# Reading mutations in an antibody against a toxin-antitoxin repressor

How does an antibody hold a surface where acidic and polar groups lie among prolines, leucines and an aromatic ring? Covering nonpolar atoms is generally favorable, but a polar group taken out of water needs a new partner. This site, built mostly from loops and strands, belongs to the cytotoxic translational repressor of a toxin-antitoxin stability system from Cyanophyceae.

Target sequence: MSIDPPVEVRVSDRFENEVRQLAKRYRRIRIDIQPIINQLEAGELPGDQIPSMNYTLFKVRVRNSGAQKGKSGGYRIIYYLKTETQILLITLYSKSDRVDITADEVKEIITRAEVQFNSSQESPE

Starting antibody Fv: VH: QVQLVQSGAEVKKPGASVKVSCKAFGYTFTRNSIHWVRQAPGQGLEWVGWISPKSGATRYAQKFQGRVTMTRDTSISTAYMELSRLRSDDTAVYYCARNPLSRDGLYLAYWGQGTMVTVSS VL: DIQMTQSPSSVSASVGDRVTIACQASQSIYEFLNWYQQRPGKAPQLLIYKASSLRSGVPSRFSGSGSGTDFTLTINSLQPEDFATYYCQQSRRRPYTFGGGTKLEIK

Backbone model:
Amino acid sequence: MSIDPPVEVRVSDRFENEVRQLAKRYRRIRIDIQPIINQLEAGELPGDQIPSMNYTLFKVRVRNSGAQKGKSGGYRIIYYLKTETQILLITLYSKSDRVDITADEVKEIITRAEVQFNSSQESPE
Amino acid sequence: QVQLVQSGAEVKKPGASVKVSCKAFGYTFTRNSIHWVRQAPGQGLEWVGWISPKSGATRYAQKFQGRVTMTRDTSISTAYMELSRLRSDDTAVYYCARNPLSRDGLYLAYWGQGTMVTVSS
Amino acid sequence: DIQMTQSPSSVSASVGDRVTIACQASQSIYEFLNWYQQRPGKAPQLLIYKASSLRSGVPSRFSGSGSGTDFTLTINSLQPEDFATYYCQQSRRRPYTFGGGTKLEIK
């Protein structure tokens, strides 16, 4: 019997797809991102907050251990603090593939993921 | 509708232990963390720790590490805080509180009525 | 741990006055700053979360501002029910920590 962590970390469909695609080039990607997942599950909020009016978002840098020495800017994970105990991994990208992600892209991903995860909407408190 | 109801006041001697209960009403108990905050007479607020009712995982402020134990019984929607090796400066009102379900829920939206714990010889 | 310094520790004011309470964090907490009101003998009640968002049902005479390390609670046109103690609290990192409180007394 495993013990659930204090914070539930879920992944968006986009994040999972990005991991699968990057894994074709970077076999160690799941190993490289696991420390960030562990920190989030423990209730830590690594990285820097991204300004947003409607969402509490962070961007965290992840070393790409499978890249050539001195050549890669690593990965960036964008995550969304939904509640005190619920984190959604929004997107992951390699700096070699893109410089940054736009606020509109992040907003769209969150909107789709919230529909997916909140199919039975709870009453407000 | 959301309500946290705590056990009654306690008077203890130094060296004893106390266990305070916090029963939740009006929501699914396992969906939110329970935090414990205390306030000595005439003093400010001090965070003691928190528990995830779903997993039972806890985190305590360093000051209380080794003397506090937070538990819960999900079958009766009740959280507990036990403080051992009591000292006179543990005299305080102990509150349970929970975060909201809403986004950005890093705040204590709902509070129990408080439990006065008096430690005196 | 993040230290929260709140000032003043007390203030005397009259009904109708405008009062400003300051809160400073020992390191950046972004906007993870909350304000609570505590009336004597009662549990604290949340007023403002995420630095500037009013809890539903809180009168608009209360406002919060700031980000990073410096934050302000403002009460415009004080009412008799506003005489209480006010606490800021950071939630960027555990342990959550509170300011020392500001007791607002009637002049």

Numbering runs sequentially along each chain and follows no antibody scheme. Each mutant is compared with its parent, the best design so far. All structures and binding effects here come from computation, and only experiments could confirm them.

## Heavy-chain S to R at position 33 and light-chain K to I at position 50

Is this pair likely to make the antibody stickier? No, it is predicted to be far less sticky. In the parent, heavy-chain S33 hydrogen-bonds to target E84, and light-chain K50 to target T56. The mutant has no reliable modelled pose. Arginine may crowd E84, and isoleucine's side chain cannot hydrogen-bond, but neither can be blamed alone. Both are dropped.

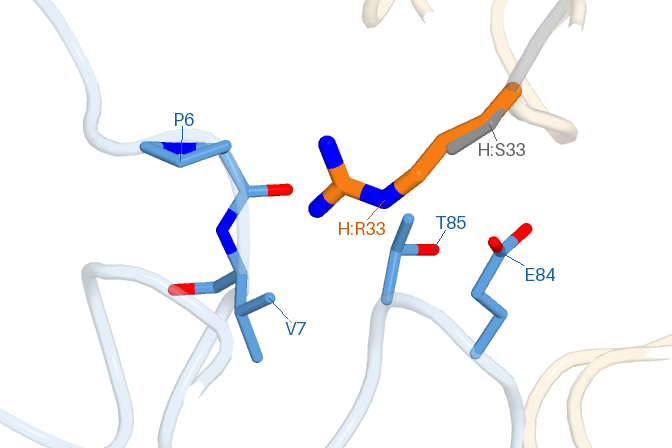
Heavy-chain S to R at position 33, overlaid on the parent's pose near target P6, V7, E84 and T85, with the old side chain gray, the new orange and the target blue. Throughout, dashed lines are the polar contacts of just the one model drawn; the discussion ignores those that don't recur across predictions.

## Heavy-chain R to H at position 31

Does this mutant at least equal the parent? Yes, it is predicted to roughly match it. Arginine rests against target E122, whereas histidine finds no lasting contact. Heavy-chain R98 and L101 also lose their bonds to target E125, while light-chain F32 gains contact with target L81. The target's acidic tail may therefore contribute little. The parent stays.

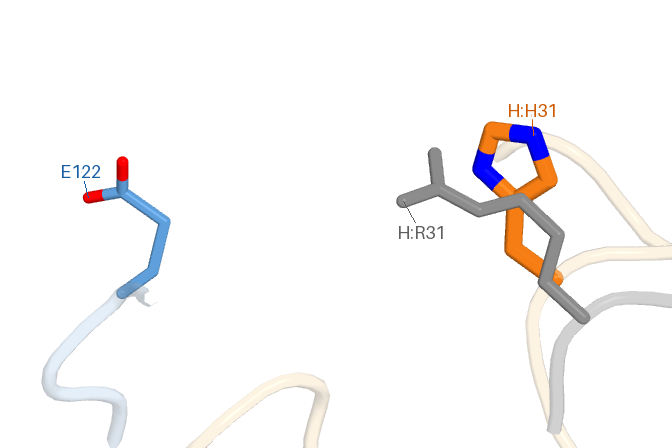
Heavy-chain R to H at position 31, with target E122.

## Heavy-chain R to F at position 103

Does phenylalanine here affect binding? It seems to: predicted binding weakens sharply. Arginine hydrogen-bonds to the backbone of target N54 and lies against target Y55. Phenylalanine lacks its charge and hydrogen-bond donors, but the mutant cannot be placed with confidence, so the cause is uncertain. It is set aside.

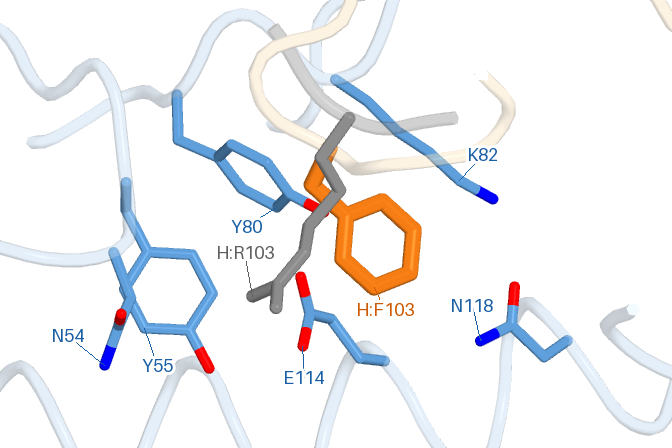
Heavy-chain R to F at position 103, with target N54, Y55, Y80, K82, E114 and N118.

## Heavy-chain R to L at position 103

Does leucine here weaken binding? Yes, the predicted loss is large. Again, no dependable pose shows what replaces the contacts with target N54 and Y55. Since aromatic and aliphatic replacements both fare badly, arginine's charge or polar reach probably matters, and it stays.

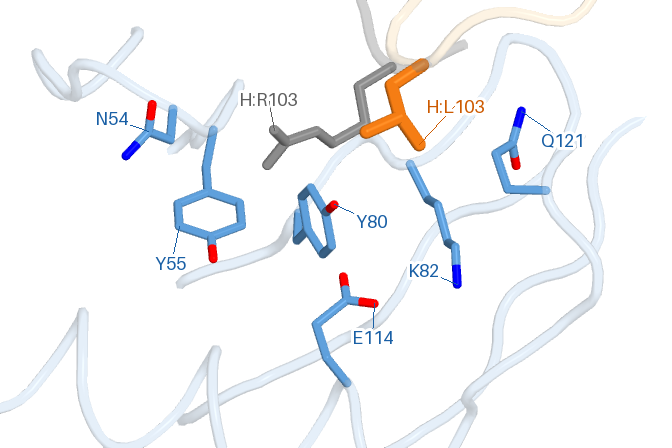
Heavy-chain R to L at position 103, with target N54, Y55, Y80, K82, E114 and Q121.

## Light-chain F to L at position 32

Does this mutation enhance binding? No, predicted binding is about the same. Phenylalanine sits against target Q49, T56 and F58, which leucine only grazes. Heavy-chain R103 trades its bond to target N54 for a salt bridge with target E114, and heavy-chain D104 and light-chain K50 gain hydrogen bonds to the target backbone. These may offset the looser packing. The parent is retained.

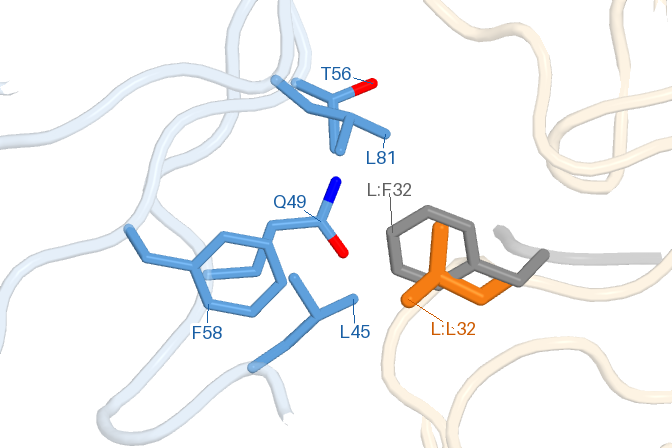
Light-chain F to L at position 32, with target L45, Q49, T56, F58 and L81.

## Heavy-chain L to K at position 101

Is lysine likely to make the antibody stickier? No, computed binding hardly changes. The leucine's backbone hydrogen-bonds to target E125, while lysine merely brushes target T83. Heavy-chain R98 also loses its salt bridge with E125, again suggesting that the tail is dispensable. Lysine is not adopted.

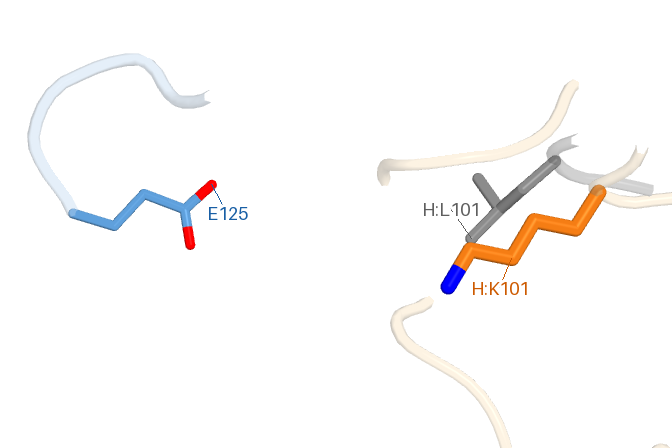
Heavy-chain L to K at position 101, with target E125.

## Heavy-chain R to K at position 31 and S to V at position 52

Does this mutant clear the bar set by the parent? Yes, it is predicted to surpass it. Lysine keeps arginine's contact with target E122, valine keeps serine's with target P6, and heavy-chain W50 gains packing against target E84. Nonpolar valine plausibly suits a proline ring better than a hydroxyl does, though neither mutation is tested alone. Both are carried forward.

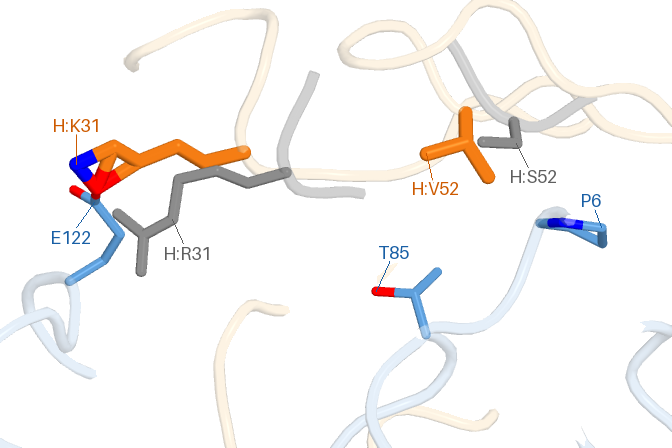
Heavy-chain R to K at position 31 and S to V at position 52, with target P6, T85 and E122.

## Heavy-chain A to V at position 57

Does valine here affect binding? It appears to: modelled binding weakens. Alanine and valine both touch target P6, so the contacts do not explain the loss. There may be too little room for a branched side chain. Alanine stays.

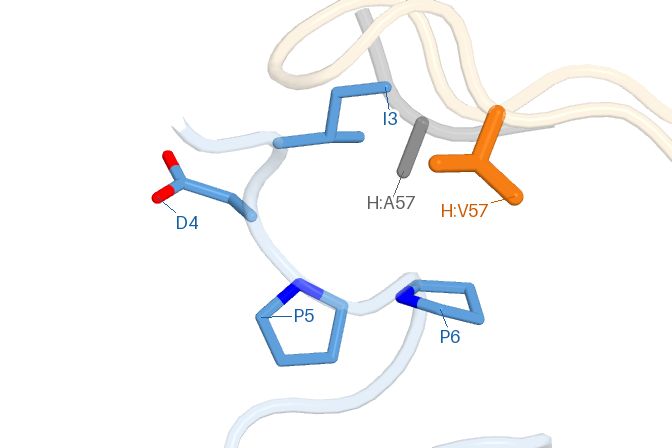
Heavy-chain A to V at position 57, with target I3, D4, P5 and P6.

## Light-chain Y to W at position 96

Does tryptophan weaken binding? No, it is predicted to strengthen it. Tyrosine hydrogen-bonds to target E84, which tryptophan only skims in this model. However, heavy-chain D104 gains packing against target L81 and a backbone-to-backbone hydrogen bond with E84, while heavy-chain R98 loses its salt bridge to target E125. The larger ring may help seat the loop carrying D104. This mutant becomes the parent.

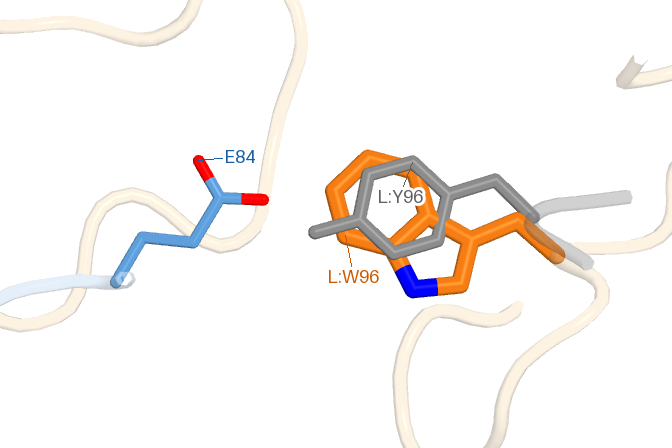
Light-chain Y to W at position 96, with target E84.

## Heavy-chain H to R at position 35

Does arginine here enhance binding? No, it greatly reduces predicted binding. Histidine's hydrogen bond to target E84 becomes a salt bridge, but the pose shifts. Heavy-chain D104 loses its backbone bond with E84 and light-chain Y30 its packing against target D48, although light-chain R94 gains packing against target G43. Accommodating the longer side chain apparently costs more than the charge pair returns. Histidine remains.

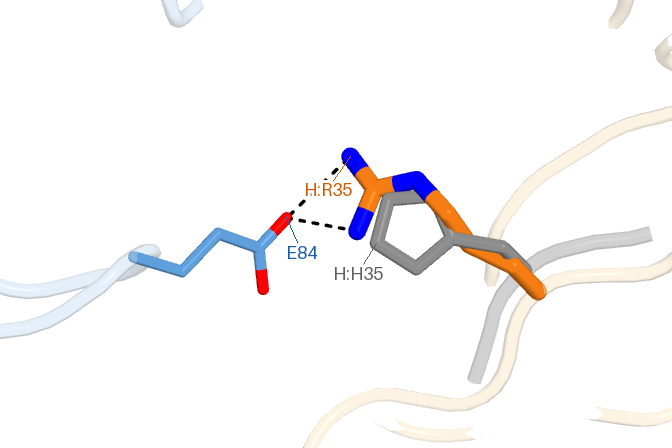
Heavy-chain H to R at position 35, with target E84.

## Heavy-chain P to G at position 100

Is glycine likely to make the antibody stickier? Yes, it is expected to bind more tightly. Neither residue touches the target consistently, so the effect is probably indirect. Heavy-chain D104 gains packing against target T56, while heavy-chain R103 loses its bond to target N54. Removing proline's backbone constraint may let the loop settle more comfortably. Glycine is carried forward.

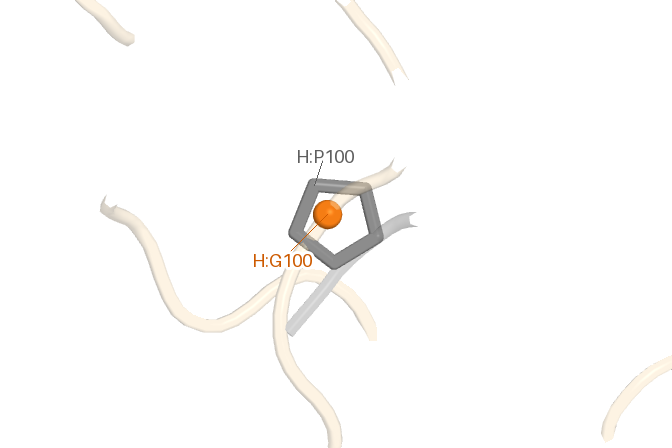
Heavy-chain P to G at position 100, with no target residue near enough to draw.

## Light-chain F to S at position 32

Is this mutant at least as good as the parent? No, it is predicted to fall far short. Serine hydrogen-bonds to target Q49 but gives up the ring's packing across target Q49, T56 and F58. Heavy-chain D104 also loses its hold on target T56 and L81, though heavy-chain N99 and R103 gain contacts. Since leucine is tolerated in an earlier parent, nonpolar bulk seems more important than aromaticity. Phenylalanine stays.

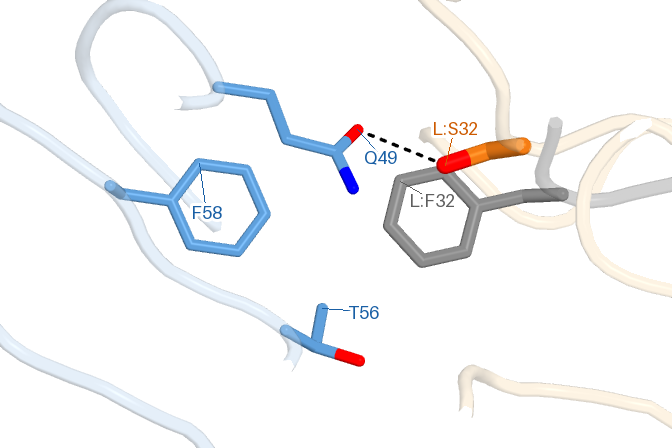
Light-chain F to S at position 32, with target Q49, T56 and F58.

## Heavy-chain N to A at position 99 and light-chain W to Y at position 96

Does this pair affect binding? It seems to: computed binding is much weaker. Alanine loses asparagine's hydrogen bond to target E84 and scarcely reaches it, while tyrosine replaces tryptophan's packing against E84 with a hydrogen bond. The earlier comparison at light-chain position 96 suggests that tyrosine explains some of the loss, but alanine's share is not isolated. Neither is kept.

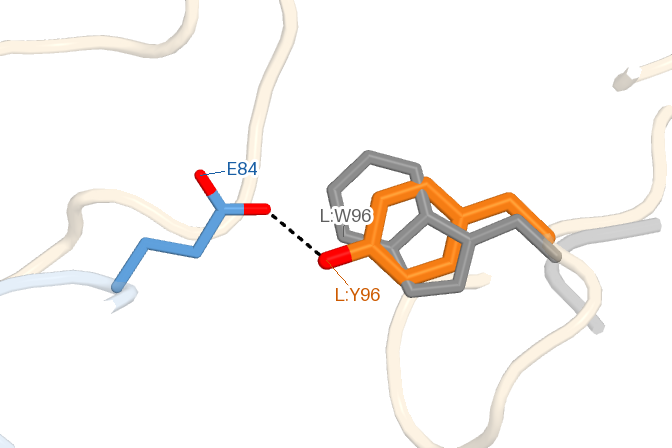
Light-chain W to Y at position 96, with target E84.

## Light-chain R to L at position 94

Does this mutation weaken binding? Yes, it is predicted to. Arginine forms a salt bridge with target E84 and hydrogen-bonds to the backbone of target G43, whereas leucine only leans on G43. Heavy-chain R59 leaves target P6 to bond with target A42 and E44, heavy-chain A57 loses target D4, and heavy-chain N99 gains packing against E84. The new contacts apparently cannot make up for those lost, and the parent stands.

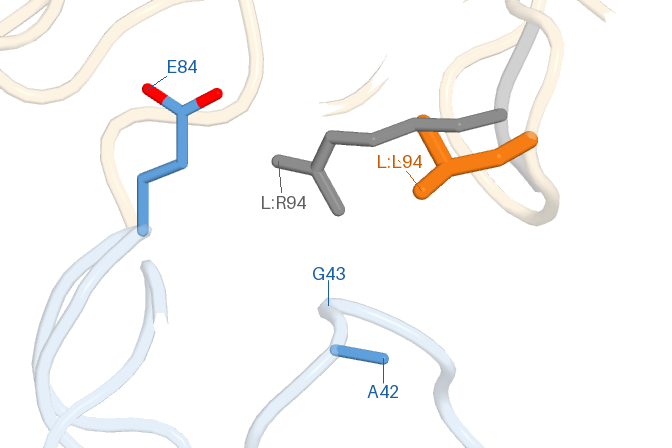
Light-chain R to L at position 94, with target A42, G43 and E84.

## What this target wants from a binder

The best design carries heavy-chain R to K at position 31, S to V at position 52 and P to G at position 100, plus light-chain Y to W at position 96. It is predicted to bind far better than the start, with a confidently modelled interface.

Its sequence: VH: QVQLVQSGAEVKKPGASVKVSCKAFGYTFTKNSIHWVRQAPGQGLEWVGWIVPKSGATRYAQKFQGRVTMTRDTSISTAYMELSRLRSDDTAVYYCARNGLSRDGLYLAYWGQGTMVTVSS VL: DIQMTQSPSSVSASVGDRVTIACQASQSIYEFLNWYQQRPGKAPQLLIYKASSLRSGVPSRFSGSGSGTDFTLTINSLQPEDFATYYCQQSRRRPWTFGGGTKLEIK

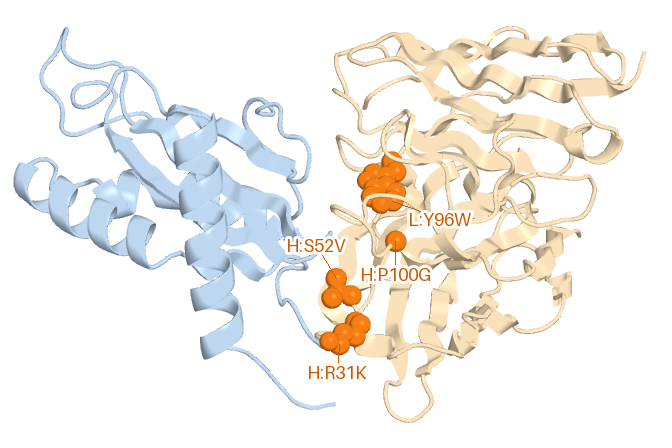
The final complex, with the target pale blue, the antibody pale orange and the side chains that differ from the start as orange spheres.

The predictions favor surrounding target E84 with partners that fit: hydrogen bonds from heavy-chain S33, H35 and N99, a positive charge from light-chain R94, and a large ring at light-chain 96. They favor nonpolar cover for target P6 from heavy-chain W50, V52 and a small A57, and nonpolar bulk at light-chain 32 against target Q49, T56 and F58. Heavy-chain D104 holds target T56, L81 and E84, and its loop does best with flexible G100 and with R103, even though that arginine has no steady final contact.

They disfavor arginine at heavy-chain 35, branching at heavy-chain 57, a small polar residue at light-chain 32, and nonpolar replacements for heavy-chain R103 or light-chain R94. Contacts with the target's acidic tail appear to offer little.